# Side-chain replacements in an antibody against a putative pre-16S rRNA nuclease

An exposed helical asparagine, able to both donate and accept hydrogen bonds, distinguished the binding site on the putative pre-16S rRNA nuclease of a Candidatus Saccharibacteria bacterium. The binder was an antibody Fv. All structures and binding effects described here were computational estimates, which only experiments could confirm.

Target sequence: MTQREYILGIDYGAQRVGVAVAHEVARLPRPLQTLKNDGSLMQQLEVLVNQESVARIVVGVPRNMDGSSSEQSSACEAFANELGGRVDVPVQTFDETLSSVEAEAALKRIGKPYSKPDIDAMAASLILERYITEGANA

Starting design: VH: QVQLVQSGAEVKKPGASVKVSCKASGYNFTVYFIHWVRQAPGQRLEWMGWIIPHNGATKYSQKFQGRVTITRDTSASTAYMELSSLRSEDTAVYYCAGPGYGTYSIWVFVYWGQGTLVTVSS VL: DIQMTQSPSTLSASVGDRVTITCRASQSIRTFLAWYQQKPGKAPKLLIYDASKLQSGVPSRFSGSGSGTEFTLTISSLQPDDFATYYCQQAYKSSTTFGQGTKVEIK

This is the structural model for those sequences.
Amino acid sequence: MTQREYILGIDYGAQRVGVAVAHEVARLPRPLQTLKNDGSLMQQLEVLVNQESVARIVVGVPRNMDGSSSEQSSACEAFANELGGRVDVPVQTFDETLSSVEAEAALKRIGKPYSKPDIDAMAASLILERYITEGANA
Amino acid sequence: QVQLVQSGAEVKKPGASVKVSCKASGYNFTVYFIHWVRQAPGQRLEWMGWIIPHNGATKYSQKFQGRVTITRDTSASTAYMELSSLRSEDTAVYYCAGPGYGTYSIWVFVYWGQGTLVTVSS
Amino acid sequence: DIQMTQSPSTLSASVGDRVTITCRASQSIRTFLAWYQQKPGKAPKLLIYDASKLQSGVPSRFSGSGSGTEFTLTISSLQPDDFATYYCQQAYKSSTTFGQGTKVEIK
């Protein structure tokens, strides 16, 4: 049977796109990789959706504390819509703040060398963790 | 408080066009995608298309492709839907609608305008 | 397009009754199902999203369940404010579609 069982988490940025995965049942998010935000991005994400048996995609949206939008939040929303037009799985947005600060803190606690792309992938993993946690409490 | 306020009812003849407005208030207009959905008398809701207010990008239902144009004026916090070559079966209530903040599919409609009745009769 | 079929089309009930409305999708939509309430002359109001999650401000007597192709909306104890028409919606694909509606009437 062709079953899609994973959630893909995305931290969209102007230069880099962090990607994480979690199984829908096990609900253990992990960073996956970071992609360059260039002309091949959408095609690479289509490949990942199939490779990772993705059932749904969650795009983090960094809104202002008062809930208002910014240039970045509008870019994230536009990206989510474009991706939703290219893949055959649902795309959802998820409001988040301070994920990059927390992502770097998480990497520091691990104690291994890391780069800026590693921060982006970890941020995507934290987005998934919050998405899963808020869904369970709702 | 978020509000979507639409223009008033319209009566049109077949072959004419109608342009319905949807003014957003209560927070930043560029935050919401604006969708247009219609409901003919006694029938189900039918999605027509969306616009991203920030950049003006649109997508239209295949059924309405070529007859519908969705636009916005960000300085007025207003979206518009224009339907051309009207027929009697286009008689319906037309709604603007949008997703809310939080964990929703981009196709779930949290906020709705009050609706605009468009009547097409000869 | 994914066809959404509701049953029953009309339901007569009394205040205090447990009411169940069924929605079937023509293909799996996993959990991407929303329920709306609509009263005459008013816009629809979101009740349930993601099959079972209660929208903020909606009374806890409303609940949703199901996945795949079969979904239910339940009102545990019908109140006078609940006489309305209810619609399901698949929020799974960009060409979102709605059920034909279920009218809940006073018995």

Binder residues carry the prefix HC (heavy chain) or LC (light chain) and are numbered sequentially along each chain; unprefixed residues belong to the target. Initially, HC F33 and HC I106 packed against the asparagine, N81, while the LC faced R56, D88, P90 and Q92. Each variant was built from the current lead and compared with it.

## HC Y104F, LC T31H and LC D50A

HC Y104, in CDR-H3, grazed Q92 and T93. LC T31 in CDR-L1 hydrogen-bonded to R56, and LC D50 in CDR-L2 formed a salt bridge with it. Replacing all three reduced predicted binding. No reliable pose emerged. Removing the acidic partner of R56 may have contributed, but the replacements could not be separated.

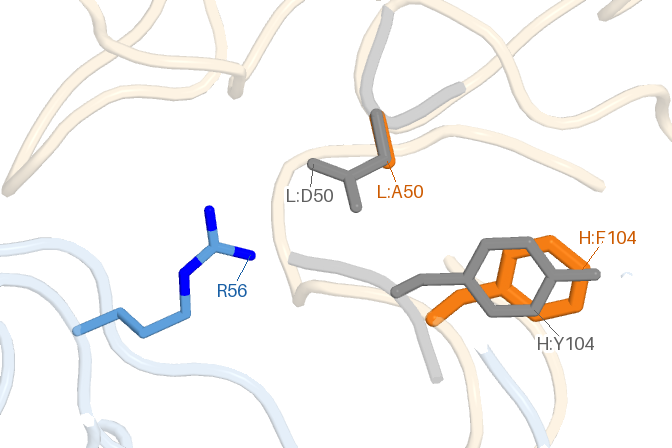
HC Y104F and LC D50A overlaid near R56, with old side chains in gray, new ones in orange and target residues in blue. In every panel, a dashed line is a polar contact in that particular model; the text goes by what most predictions agree on, which may be fewer bonds.

## HC V31A

HC V31, in CDR-H1, made marginal contact with E77. Shortening it to alanine was predicted to be harmful. The variant could not be placed confidently, and so faint an original contact did not explain the loss.

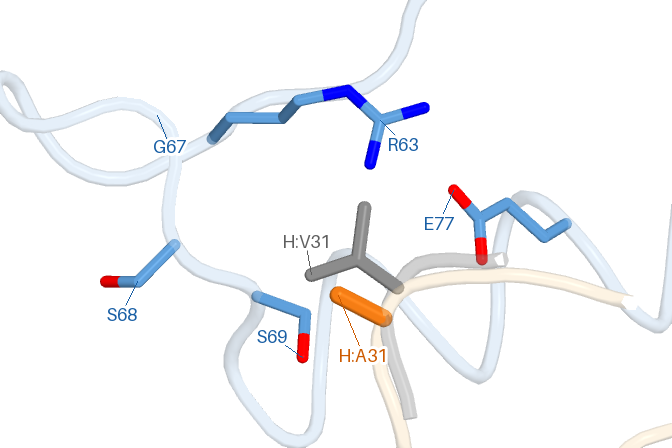
HC V31A overlaid near R63, S68, S69 and E77.

## HC I52F and LC T31N

HC I52, in CDR-H2, only brushed N81, while LC T31 hydrogen-bonded to R56. Predicted binding was improved, and the variant became the current lead. HC F52 lay against A78, N81 and E82, whereas LC N31 scarcely reached R56. LC D50 gained a hydrogen bond to Q92, and LC K93 one to the D88 backbone. Broader coverage of the helix was one possible cause, although neither replacement was tested alone.

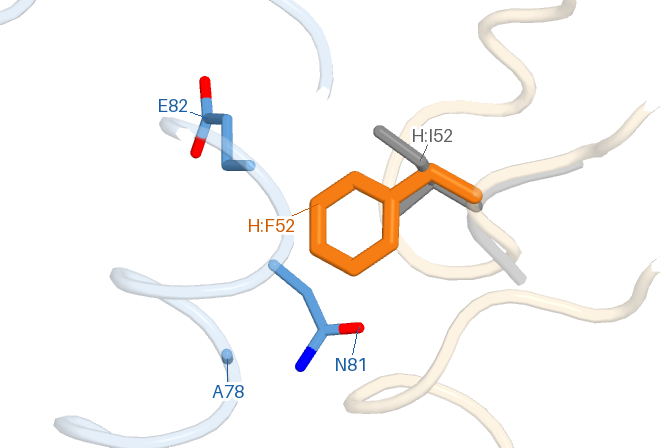
HC I52F overlaid beside A78, N81 and E82.

## HC V31Y

In the current lead, HC V31 packed against S74 and A78, and its backbone hydrogen-bonded to N81. Tyrosine was predicted to be strongly deleterious. No dependable pose was found, perhaps because the ring was too large to fit against the helix. Since alanine had also fared poorly, the position appeared to suit an intermediate size.

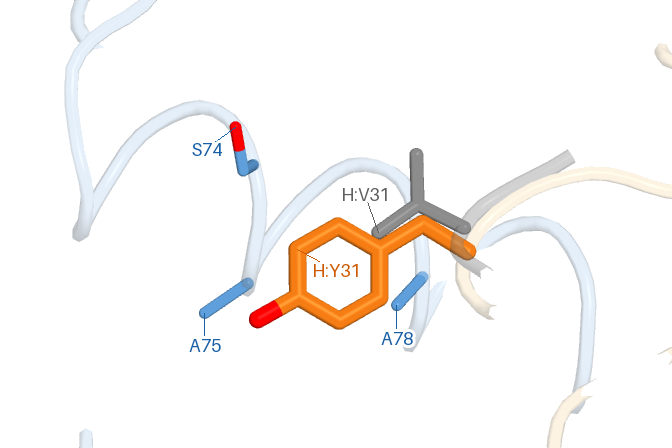
HC V31Y near S74, A75 and A78.

## HC F52N

The HC F52 ring covered A78, N81 and E82. With asparagine in its place, predicted binding was essentially unchanged, and the current lead was retained. HC N52 just reached E82, against which HC F33 now packed. This may have compensated, but it also cautioned against crediting the earlier gain to the HC F52 ring.

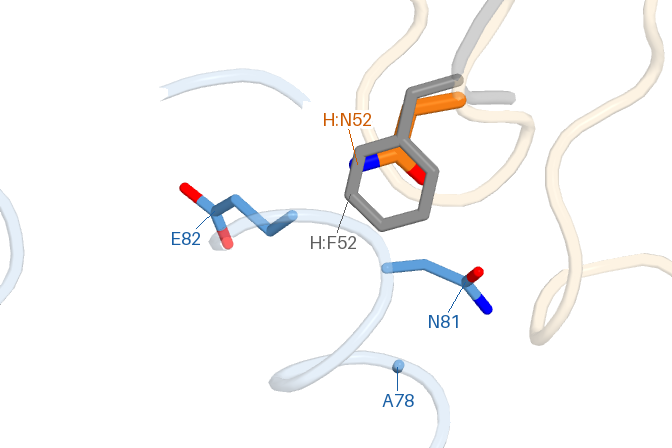
HC F52N beside A78, N81 and E82.

## HC Y104F, LC Y92H and LC K93R

HC Y104 rested on Q92. In CDR-L3, LC Y92 packed against P90 and LC K93 hydrogen-bonded to the D88 backbone. Together, the replacements sharply reduced predicted binding. The complex had no confident pose, so the loss could not be traced to any one of these chemically modest changes.

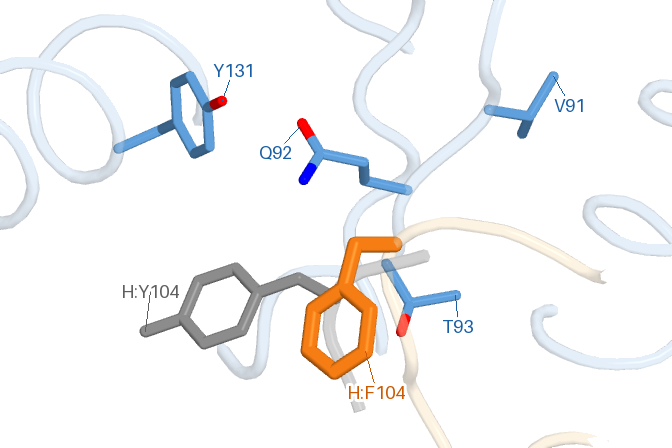
HC Y104F overlaid near V91, Q92, T93 and Y131.

## LC Y92D

LC Y92 lay on P90, a common pairing of aromatic and proline rings. Aspartate was predicted to be very harmful. No reliable binding mode remained. The replacement probably removed useful nonpolar surface, and may also have brought negative charge too near D88.

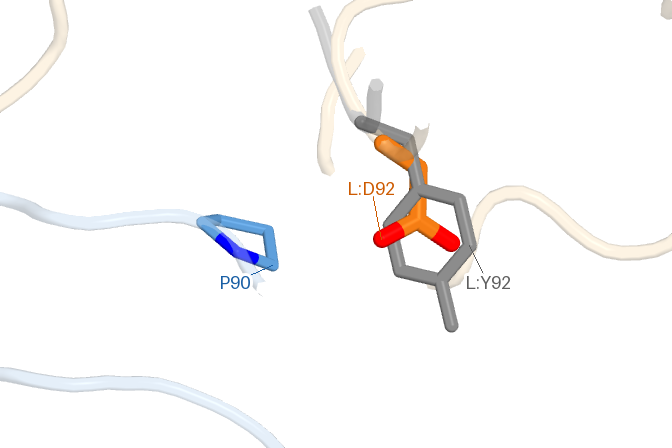
LC Y92D overlaid beside P90.

## HC Y32N

HC Y32, in CDR-H1, both packed against E77 and hydrogen-bonded to it. Predicted binding was greatly reduced with asparagine. The pose became uncertain; although asparagine can donate hydrogen bonds, it was plausibly too short to engage this glutamate.

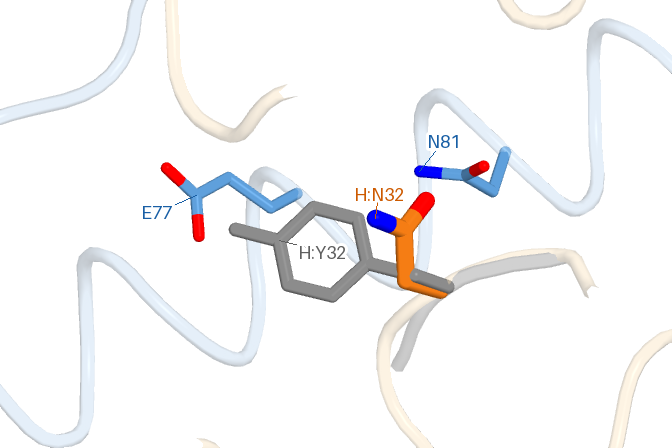
HC Y32N overlaid near E77 and N81.

## HC Y104S and HC I106R

Within CDR-H3, HC Y104 packed on Q92, and HC I106 on N81 and G84. The pair of replacements was predicted to be highly deleterious. No trustworthy arrangement was obtained. Either losing the ring or forcing a long, charged side chain against the helix could have been responsible.

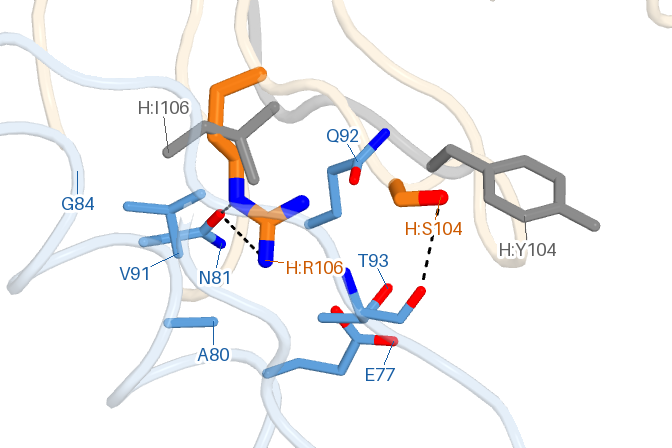
HC Y104S and HC I106R near N81, G84, V91, Q92 and T93.

## LC Y92F

This replacement removed only the hydroxyl from LC Y92, the partner of P90. Predicted binding was reduced, though less severely than with aspartate. LC F92 still packed on P90, so the contacts left the loss unexplained. The ring apparently supplied only part of tyrosine's contribution.

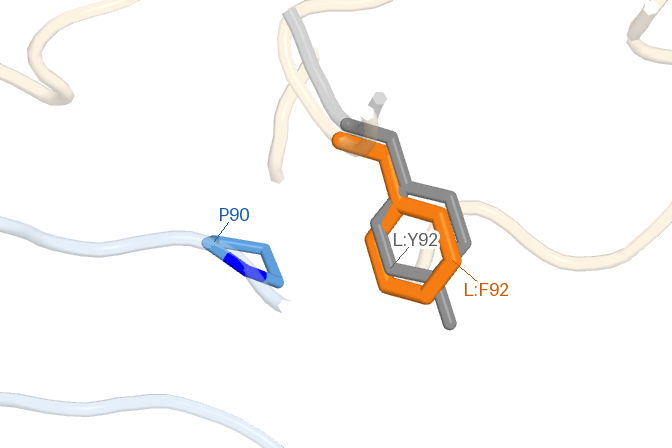
LC Y92F beside P90.

## HC F33I

HC F33, in CDR-H1, packed against N81 and G85, and its backbone hydrogen-bonded to N81. Isoleucine greatly improved predicted binding, giving a new current lead. HC I33 kept both interactions with N81 but left G85, and HC Y32 now also packed on N81. Hydrogen bonds from the HC V31 backbone to N81 and from LC K93 to the D88 backbone disappeared. The smaller side chain may have let the loop settle more comfortably against the helix.

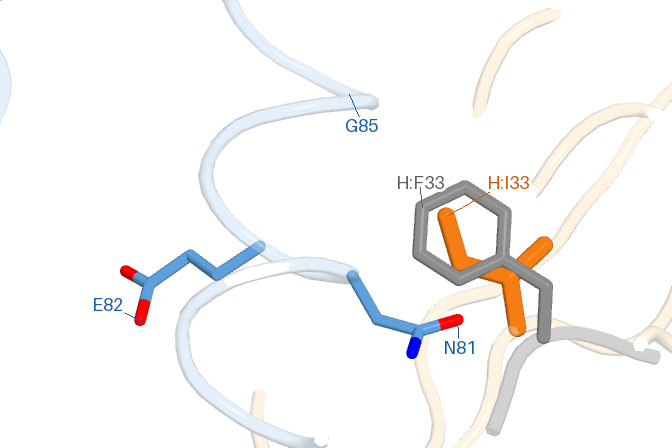
HC F33I beside N81, E82 and G85.

## HC Y32R and HC A57K

HC Y32 packed on E77 and N81, whereas HC A57, in CDR-H2, had no persistent target contact. The combination was predicted to be neutral and was not carried forward. HC R32 packed against E77 and formed a salt bridge with it, while HC K57 approached the like-charged R86. HC V31 regained its contacts with S74 and N81, and LC D50 lost its bond to Q92. Attraction and repulsion may have cancelled.

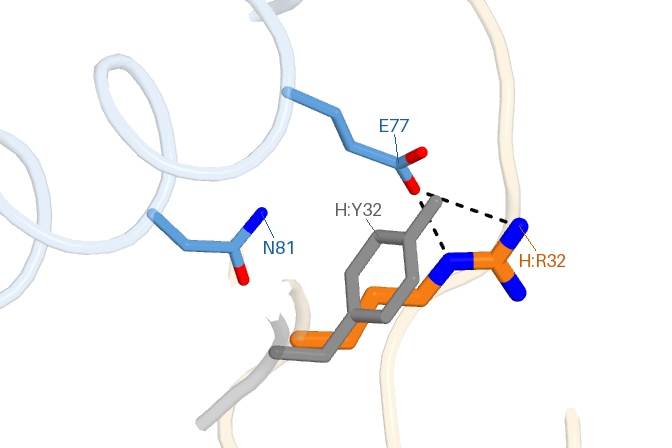
HC Y32R beside E77 and N81.

## HC I33S, HC T103N and HC I106S

HC I33 packed on N81 and bonded to it through the backbone. In CDR-H3, HC T103 packed on F94, while HC I106 touched N81 and G84 and shared a backbone hydrogen bond with V91. The replacements were predicted to be beneficial, and this variant became the current lead.

HC S33 added a side-chain hydrogen bond to N81, and HC N103 only skimmed T93. HC S106 packed on P90, kept the backbone pairing with V91 and added a hydroxyl bond to that backbone. Elsewhere, HC N55 bonded to E82, HC K59 to the R86 backbone, and the HC G102 backbone to R63 instead of T93. Small polar side chains plausibly suited these exposed polar groups, although the credit could not be divided.

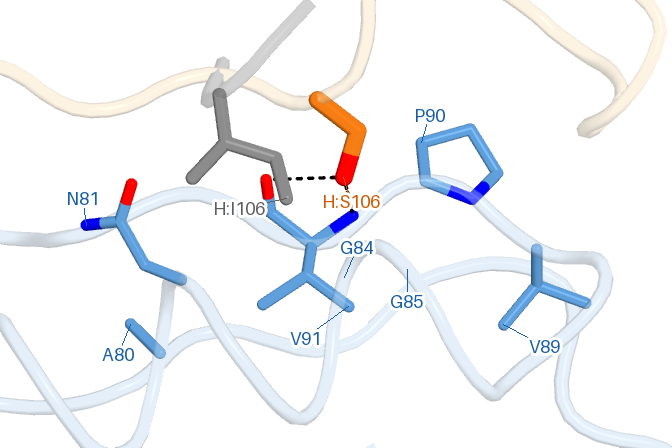
HC I106S among N81, G84, P90 and V91.

## HC Y32R, HC Y101E and HC S106I

HC Y32 packed on and hydrogen-bonded to E77, which HC Y101 in CDR-H3 barely reached; HC S106 engaged P90 and V91. Predicted binding was markedly reduced. HC R32 formed a salt bridge with E77, but HC E101 only grazed R63. HC I106 returned to N81 and G84, retaining only the backbone pairing with V91. HC K59 lost its bond to R86, and HC G102 exchanged R63 and E77 for T93. Disruption of this polar network may have outweighed the salt bridge.

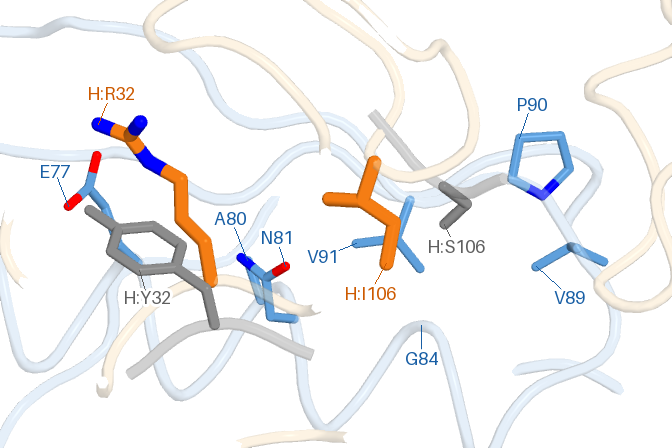
HC S106I and HC Y32R near E77, N81, G84, P90 and V91.

## HC N103S and HC S106I

HC N103 lightly touched T93, while HC S106 packed on P90 and bonded to V91. These replacements were predicted to be severely harmful. HC S103 brushed T93 and F94, and HC I106 packed on N81 and G84 without bonding to V91. The bonds from HC Y32 to E77, HC K59 to R86 and HC G102 to R63 were lost. Both variants restoring isoleucine thus suffered, which suggested that serine mattered in this background, though neither isolated it.

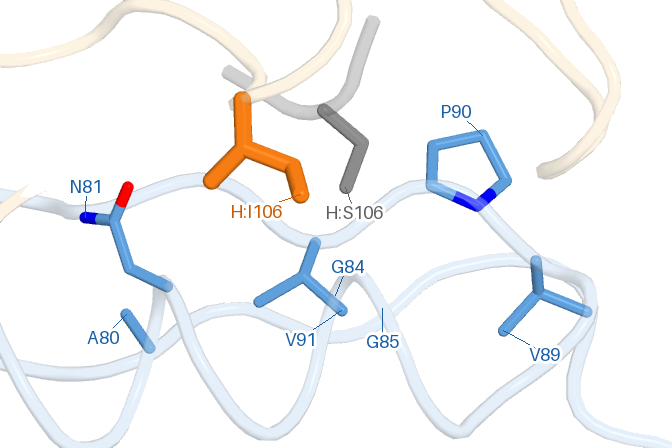
HC S106I among N81, G84, P90 and V91.

## The preferences of the target

The best design carried HC F33S, HC I52F, HC T103N, HC I106S and LC T31N. Its predicted binding was much improved over the start, and its interface was modelled with confidence.

Final design: VH: QVQLVQSGAEVKKPGASVKVSCKASGYNFTVYSIHWVRQAPGQRLEWMGWIFPHNGATKYSQKFQGRVTITRDTSASTAYMELSSLRSEDTAVYYCAGPGYGNYSSWVFVYWGQGTLVTVSS VL: DIQMTQSPSTLSASVGDRVTITCRASQSIRNFLAWYQQKPGKAPKLLIYDASKLQSGVPSRFSGSGSGTEFTLTISSLQPDDFATYYCQQAYKSSTTFGQGTKVEIK

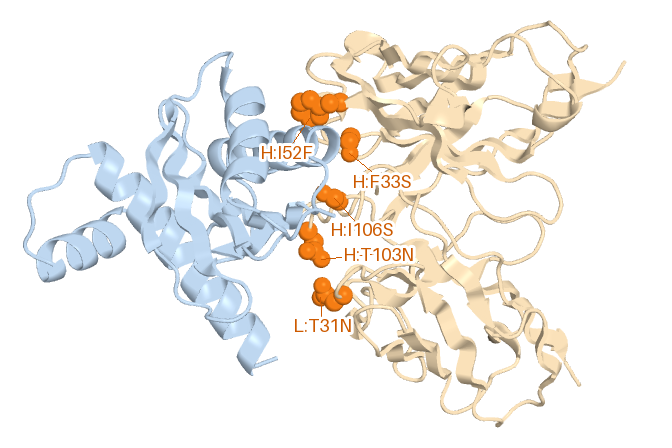
The whole final complex, with the target in pale blue, the binder in pale orange and side chains differing from the start as orange spheres.

Along the helix, the predictions favored a side chain smaller than phenylalanine at HC 33, with the backbone bonded to N81; serine also bonded through its hydroxyl. They favored valine at HC 31 against E77 and A78, and a long hydrogen-bond donor at HC 32 for E77, where tyrosine served and arginine was tolerated in one combination. HC 52 accepted either phenylalanine or asparagine.

Along the strand, the favored arrangement paired the CDR-H3 backbone with V91 and T93. Serine at HC 106 bonded to V91, HC S105 bonded to Q92, and HC Y104 packed between helix and strand. Every variant replacing that tyrosine fared worse, though always alongside other changes. On the LC, the predictions favored tyrosine at position 92 over P90, and the best design kept polar partners for E24 (LC R30), Q92 (LC D50) and D88 (LC K93 and LC S94).

The predictions argued against alanine or tyrosine at HC 31, asparagine at HC 32, and aspartate or even phenylalanine at LC 92. Less certainly, they disfavored bulk at HC 106 once the surrounding polar network had formed.